# Nanobody edits against a pseudomurein-binding protein

The target was a pseudomurein-binding protein from *Methanosphaera*, possibly a single domain of it.

Target sequence: MKIKKRIKAKLTKNEYRSIVDKVIQYNQRHGKLPTYITFEDEKIYKNEYMEAIEYANKFILENGRNPEKVVIYEKKHNH

Starting nanobody, numbered sequentially along the chain: QVQLVESGGGLVQPGGSLRLSCAASGFSISSDSMSWVRQAPGEGFEWVSSILSDGSTYDGDSAKGRFTTSRDDAKNTLYLQMSNLQPEDTGVYYCATWKFLEGIWIIYSWGQGTQVTVSS

Modelled complex:
Amino acid sequence: MKIKKRIKAKLTKNEYRSIVDKVIQYNQRHGKLPTYITFEDEKIYKNEYMEAIEYANKFILENGRNPEKVVIYEKKHNH
Amino acid sequence: QVQLVESGGGLVQPGGSLRLSCAASGFSISSDSMSWVRQAPGEGFEWVSSILSDGSTYDGDSAKGRFTTSRDDAKNTLYLQMSNLQPEDTGVYYCATWKFLEGIWIIYSWGQGTQVTVSS
């Protein structure tokens, strides 16, 4: 069992939307996805917020509603 | 305030027609791609159709030739015209907005759904 994932943040529905809005706004301004975004003094890196977005998409498609919570798992950041 | 509200569902006989509406508030639909999806009770979601930000439409296999997706930018509203409805079209129909960014897609907003029941 690979239970080594560490939780970086637990987002409410509104906090998740705020993170998605930051990603979209950055992309609109710069033509690329941000390497990271900042949330409550944490850096949420691209592979981390992409995983959260994939979770939220799947949840919405399976349940027909927003998830009440979205967890950001800490992931390895390499060059 | 980003919100999507579906309406226009109801009970219809096989072979009948319905027009669903999805009213958007808090954003302009003209800048986003949008989709209709549906869910029968106890089933997974099925993609019905999409309309991209450039106005192109794409239909799922179950919708081809029977359903037409359109928009009215002045009313900020998405439509699904359904014809020749059959019992297997029964379900809750949702609209959703999404963006495609660098190889990922993001469901930005989705509605509460409107019930469509096709029964003799």
């Amino acid at each position: 069992m690979k239970i080594k994932k560490r939780i970086k943040a637990k987002l409410t529905k509104n906090e998740y939307r705020s993170i998605v809005d930051k990603v979209i706004q950055y992309n609109q301004r710069h033509g690329k996805l941000p390497t990271y975004i900042t949330f409550e003094d944490e850096k949420i890196y691209k592979n981390e917020y992409m995983e959260a977005i994939e979770y939220a998409n799947k949840f919405i498609l399976e349940n027909g509603r927003n998830p009440e919570k979205v967890v950001i798992y800490e992931k390895k950041h390499n060059h | 305030q980003v919100q999507l509200v579906e309406s226009g569902g109801g009970l219809v006989q096989p072979g009948g027609s319905l027009r669903l509406s999805c009213a958007a508030s808090g954003f302009s639909i003209s800048s986003d791609s949008m989709s209709w999806v549906r869910q029968a009770p106890g089933e997974g979601f099925e993609w019905v159709s999409s309309i991209l930000s450039d106005g192109s439409t794409y239909d799922g296999d179950s919708a081809k030739g029977r359903f037409t997706t359109s928009r009215d930018d002045a009313k900020n509203t998405l439509y699904l015209q359904m014809s020749n409805l059959q019992p297997e079209d029964t379900g809750v129909y949702y609209c959703a907005t999404w963006k495609f960014l660098e190889g990922i897609w993001i469901i930005y907003s989705w509605g509460q759904g409107t019930q469509v029941t096709v029964s003799s």

All structures and binding effects described here were computed rather than measured.

## Ile106Leu

Ile106Leu, in the nanobody's CDR3 loop, was predicted to be harmful relative to the starting design, the current lead. The isoleucine had rested against target Ile53, whereas the mutant could not be placed reliably on the target. Leucine is equally large but branches farther from the backbone, suggesting that shape mattered here.

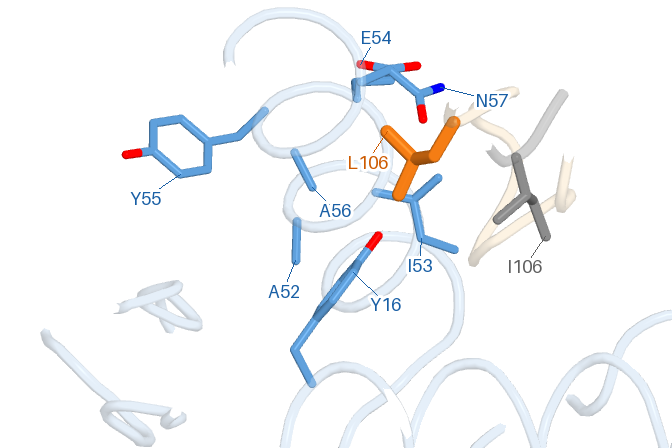
Ile106Leu laid onto the earlier pose near target Ile53 and Asn57, with the old side chain gray, the new one orange and target residues blue. The close-ups each come from a single predicted structure, whose polar contacts are dashed; the text counts only contacts that most of the models share.

## Tyr108Phe

The CDR3 edit Tyr108Phe was expected to hurt binding. Tyrosine had lain against target Val20, Asp21 and Ile24, hydrogen bonding to Asp21 and, through its own backbone, to Arg17. The mutant had no dependable binding pose. Phenylalanine lacks only the hydroxyl, so the bond to Asp21 was probably important.

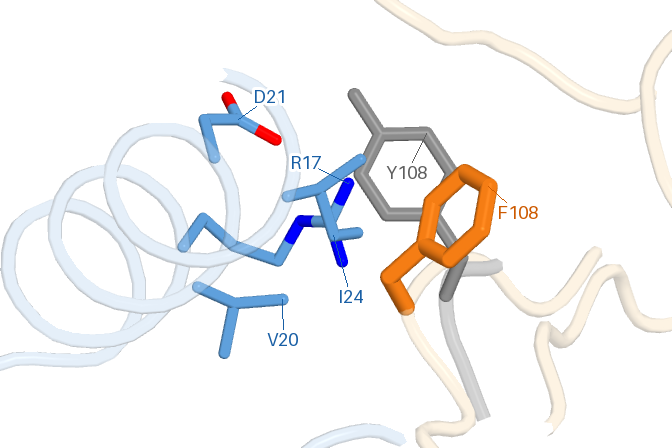
Tyr108Phe beside target Arg17, Val20, Asp21 and Ile24.

## Ile104Val

Shortening a CDR3 side chain with Ile104Val was predicted to be harmful. Isoleucine had touched target Leu33 and Met50, but with valine the nanobody's placement became uncertain. The smaller residue may have fallen short of this hydrophobic patch.

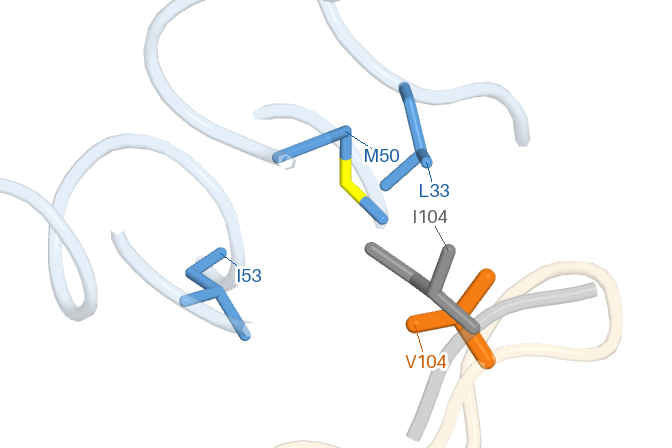
Ile104Val near target Leu33, Met50 and Ile53.

## Leu101Gln

Leu101Gln, also in CDR3, was expected to hurt. Leucine had nestled against target Ile24, Asn27 and Leu33, and no convincing complex emerged without it. A polar amide was probably a poor partner for this largely nonpolar surface.

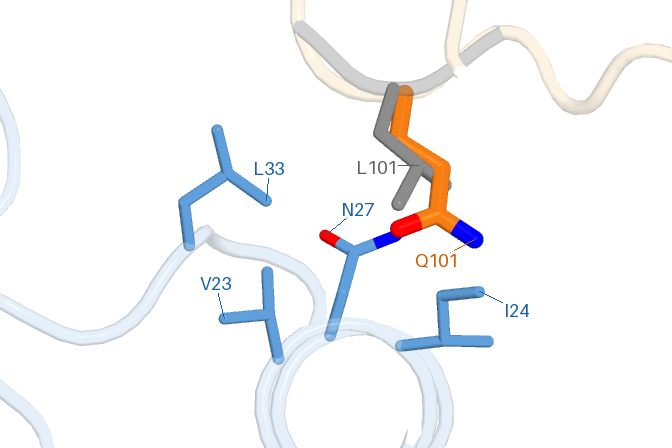
Leu101Gln among target Val23, Ile24, Asn27 and Leu33.

## Ile106Val

The prediction for Ile106Val was harmful. The mutant lacked a reliable pose, so nothing could be seen replacing the isoleucine's contact with target Ile53. Valine keeps the branch near the backbone but is a carbon shorter, implying that reach mattered as well as branching.

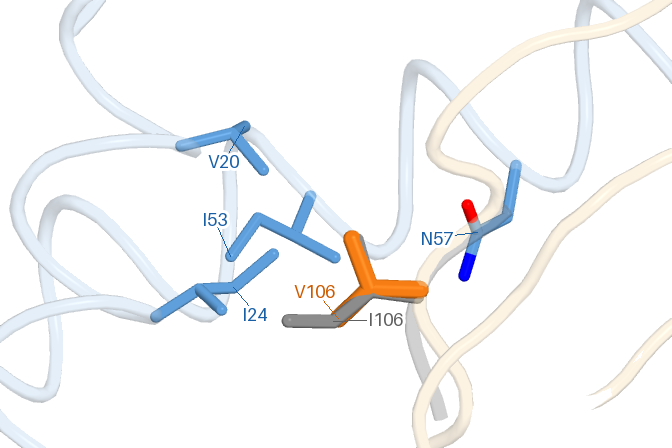
Ile106Val near target Val20, Ile24, Ile53 and Asn57.

## Ser109Asp

Ser109Asp, at the end of CDR3, was predicted to be harmless, with binding about unchanged. Serine had only grazed target Arg17. Aspartate hydrogen bonded to target Asn66, and the neighboring nanobody Tyr108 gained packing against Arg17. The cost of drawing a charged group away from water may have offset these gains. The edit was not kept.

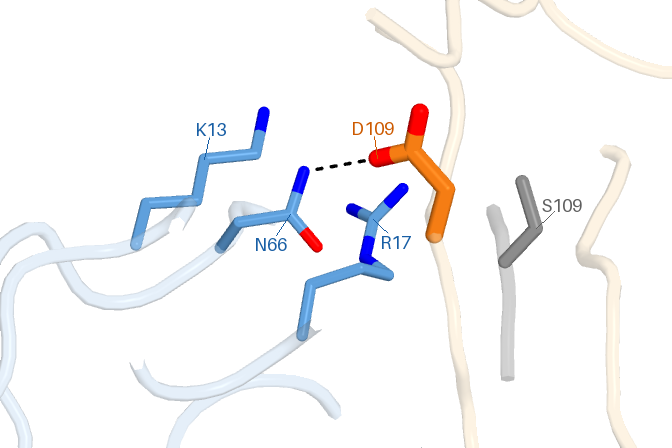
Ser109Asp with target Lys13, Arg17 and Asn66.

## Ile106Tyr

Introducing an aromatic ring with Ile106Tyr was expected to hurt. Where isoleucine had met target Ile53, tyrosine left the binding arrangement unresolved. Together with the leucine and valine mutants, this suggested a site closely matched to isoleucine's size and shape.

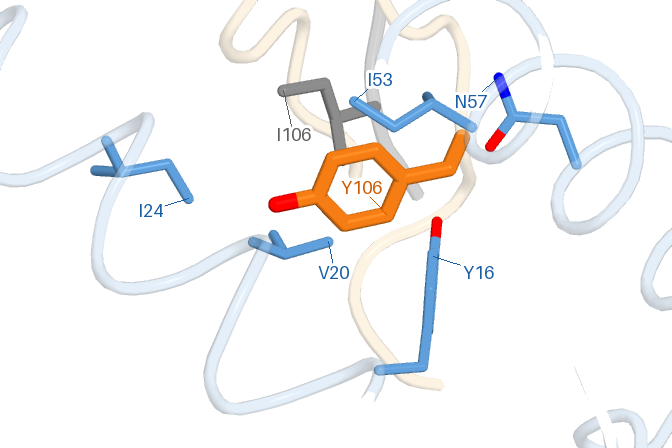
Ile106Tyr laid onto the earlier pose near target Tyr16, Val20, Ile24, Ile53 and Asn57.

## Ser56Thr

Ser56Thr, in CDR2, was predicted to be helpful, and the mutant became the current lead. Neither serine nor threonine touched the target consistently, so the contacts did not explain the gain.

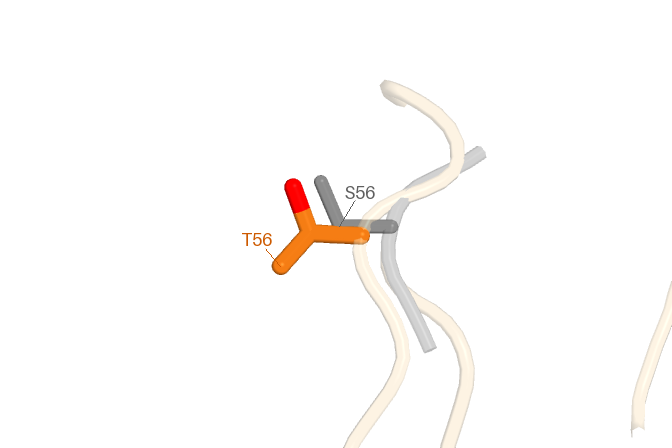
Ser56Thr, with no target residue close enough to be drawn.

## Thr57Ile

The adjacent CDR2 edit Thr57Ile was predicted to be very harmful. Threonine had made no lasting contact with the target, yet the mutant could not be positioned with confidence. Losing the hydroxyl might have disturbed the nanobody's own structure, but the interface offered no explanation.

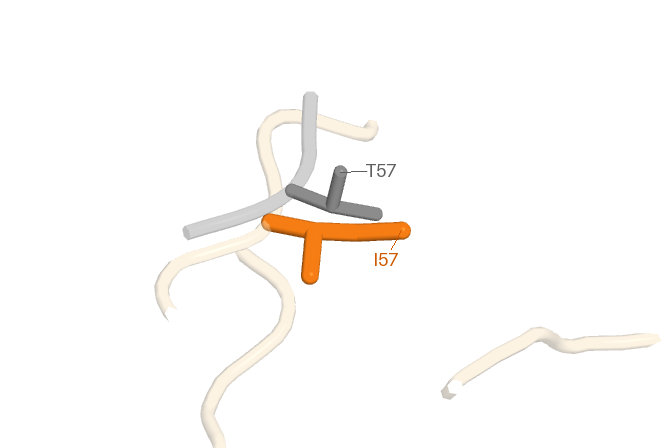
Thr57Ile, with no target residue within drawing range.

## Ile104Leu

Ile104Leu was expected to help and was carried forward alongside Ser56Thr. In the current lead, isoleucine had contacted target Met50 and Ile53. Leucine retained these and also reached target Leu33. Its more distant branch apparently spanned the hydrophobic patch better without adding volume.

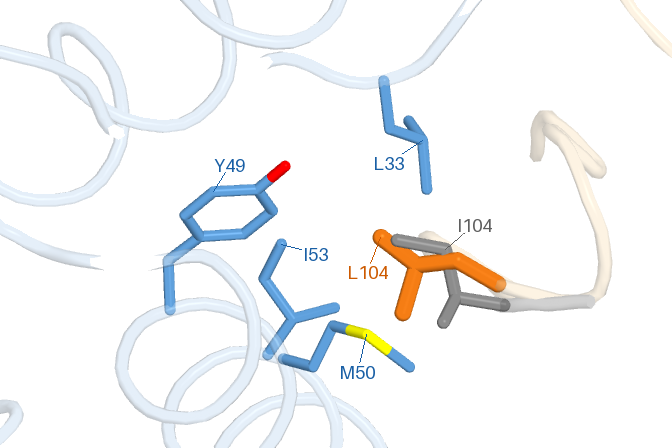
Ile104Leu beside target Leu33, Tyr49, Met50 and Ile53.

## Leu104Phe

Enlarging the same residue with Leu104Phe was predicted to be harmful. Phenylalanine still met target Met50 and Ile53 but exchanged Leu33 for Glu54. The rigid ring seemed to sit off the center of the patch, trading a nonpolar partner for a charged one.

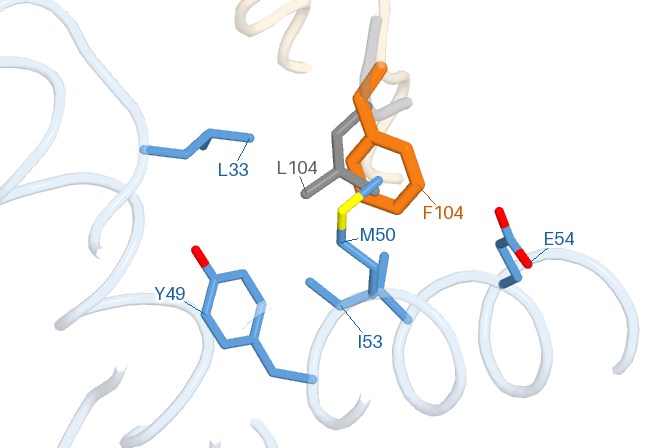
Leu104Phe near target Leu33, Met50, Ile53 and Glu54.

## Tyr108Gln

Tyr108Gln was expected to hurt severely. Glutamine retained packing against target Ile24 but lost tyrosine's contact with Val20 and its hydrogen bonds to Arg17 and Asp21. Since phenylalanine had also fared poorly, the site appeared to need both the ring and the hydroxyl it holds in place.

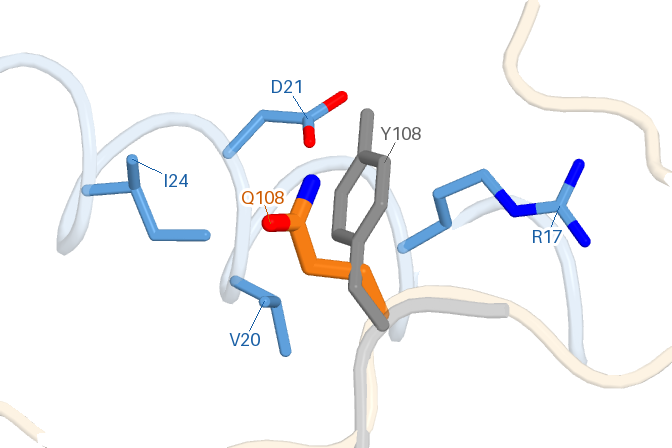
Tyr108Gln facing target Arg17, Val20, Asp21 and Ile24.

## Ile107Ser

For the CDR3 edit Ile107Ser, the predicted effect was strongly harmful. Isoleucine had pressed against target Asn57, Ile60 and Leu61 while its backbone hydrogen bonded to Asn57. The mutant yielded no trustworthy pose. Serine has the same backbone groups, so the likelier cause was the missing hydrophobic bulk against this target helix.

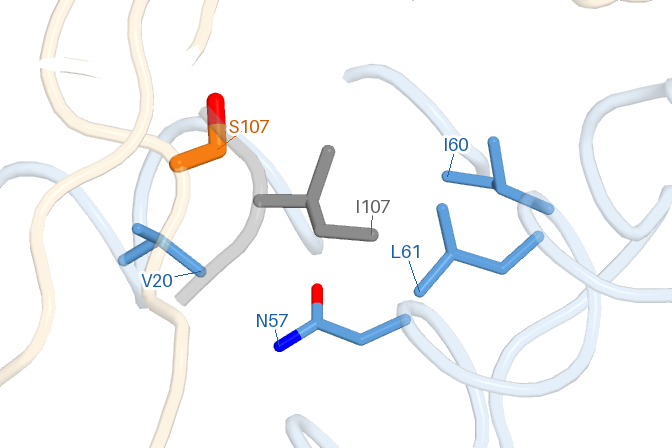
Ile107Ser near target Val20, Asn57, Ile60 and Leu61.

## Leu104Met

Leu104Met was expected to hurt. Methionine reached the same target residues as leucine, namely Leu33, Met50 and Ile53, but nanobody Trp105 lost its packing against target Asn57 and Leu61. The flexible, unbranched side chain may have braced the loop less well. Across the residues tried, leucine seemed to offer the best balance of reach and compactness.

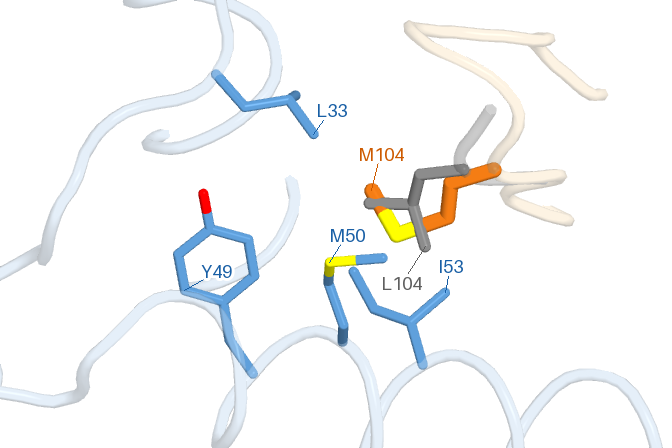
Leu104Met beside target Leu33, Tyr49, Met50 and Ile53.

## Glu102Ile

Replacing a CDR3 charge through Glu102Ile was predicted to be harmful. Glutamate had lain against target Lys32 and Leu33, hydrogen bonded to the Leu33 backbone and formed a salt bridge with Lys46. Isoleucine merely brushed target Asn27, Gly31 and Leu33. Elsewhere, nanobody Ile106 gained contact with target Val20 and Ile24, while nanobody Trp105 lost target Leu61. The added packing apparently could not replace the polar anchor.

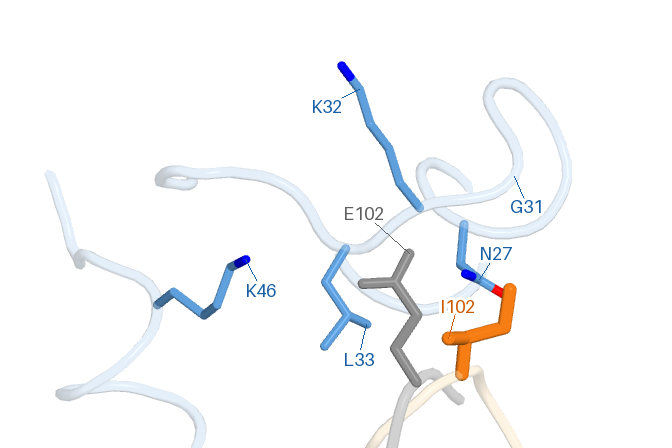
Glu102Ile with target Asn27, Gly31, Lys32, Leu33 and Lys46.

## Leu101Tyr

Leu101Tyr was expected to hurt considerably. Tyrosine touched target Ile24, Asn27 and Leu33, just as leucine had, so the contacts alone did not account for the loss. Taken with the glutamine mutant, the result suggested a preference for a compact, wholly nonpolar side chain.

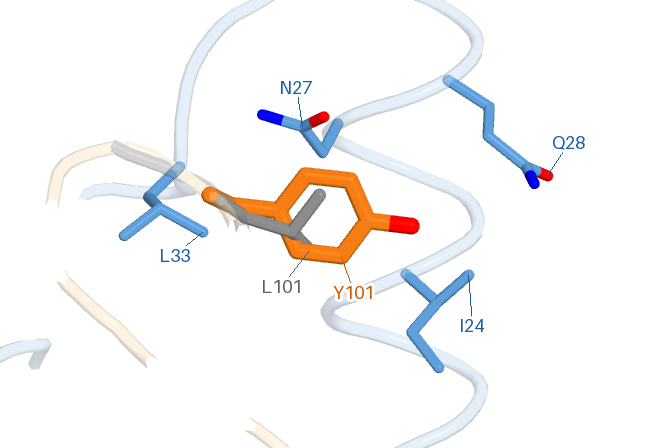
Leu101Tyr against target Ile24, Asn27, Gln28 and Leu33.

## Asp32Phe

Asp32Phe, in CDR1, was predicted to be very helpful, and this mutant took over as the current lead. Aspartate had had no steady partner on the target, whereas phenylalanine settled against target Ile24. Nanobody Phe45 lost contact with target Glu62, and nanobody Trp105 lost packing against target Asn57. Covering more of Ile24, and perhaps removing a charge near that nonpolar surface, seemed to outweigh those losses.

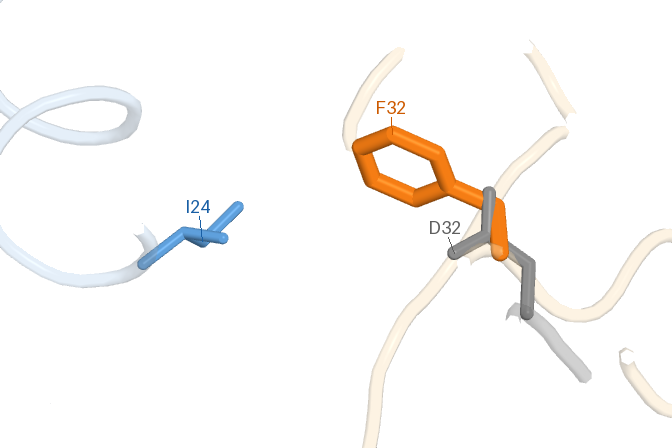
Asp32Phe next to target Ile24.

## Ser31Asn

The neighboring CDR1 edit Ser31Asn was predicted to be harmless but brought no clear gain, and it was not adopted. Both residues only skimmed target Gln28, consistent with an edge position that tolerated either small polar side chain.

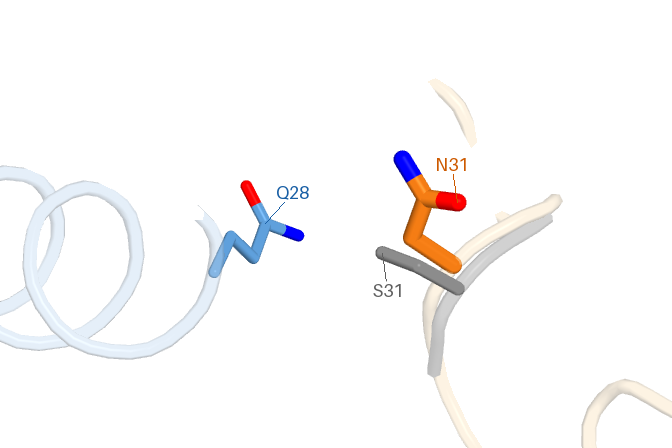
Ser31Asn near target Gln28.

## Final design and target preferences

The best design carried Asp32Phe + Ser56Thr + Ile104Leu. Its interface was modelled with confidence, and it was predicted to bind far better than the starting nanobody.

Final sequence: QVQLVESGGGLVQPGGSLRLSCAASGFSISSFSMSWVRQAPGEGFEWVSSILSDGTTYDGDSAKGRFTTSRDDAKNTLYLQMSNLQPEDTGVYYCATWKFLEGLWIIYSWGQGTQVTVSS

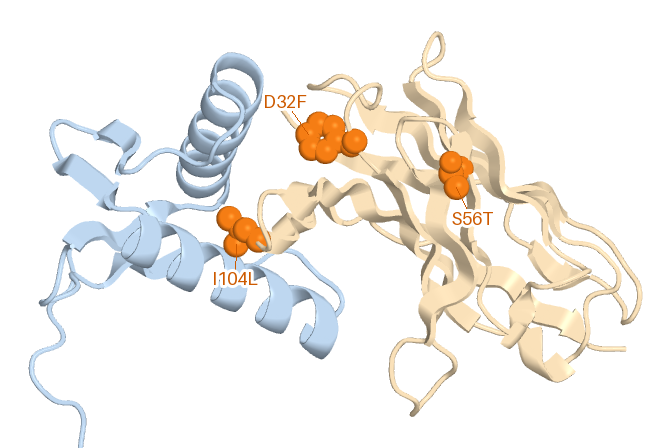
The whole final complex, with the target pale blue, the nanobody pale orange and the side chains that differ from the start as orange spheres.

The predictions favored a CDR3 that laid closely fitted aliphatic side chains on the target's helices and adjoining loop. Nanobody Leu101 met target Asn27 and Leu33, Leu104 covered Leu33, Met50 and Ile53, Ile106 met Ile53, and Ile107 lay along Asn57, Ile60 and Leu61. In CDR1, a ring at position 32 was favored against target Ile24. Threonine was preferred at nanobody positions 56 and 57, for reasons the contacts did not reveal.

The favored polar anchors were nanobody Glu102, paired with target Lys46 and the Leu33 backbone, and nanobody Tyr108, bonded to target Asp21 and Arg17. The backbones of nanobody Trp105 and Ile107 also bonded to target Asn57. Framework residues Phe45 and Trp110 extended the interface around target Leu61 and Gly64, but were never varied.

The predictions argued against removing the charge at nanobody position 102 or the ring or hydroxyl at 108, placing polar residues at 101 or 107, and putting aromatic rings at 101, 104 or 106. Even conservative aliphatic swaps were disfavored at 106, as were valine and methionine at 104, while the polar swaps at 31 and 109 offered no predicted advantage.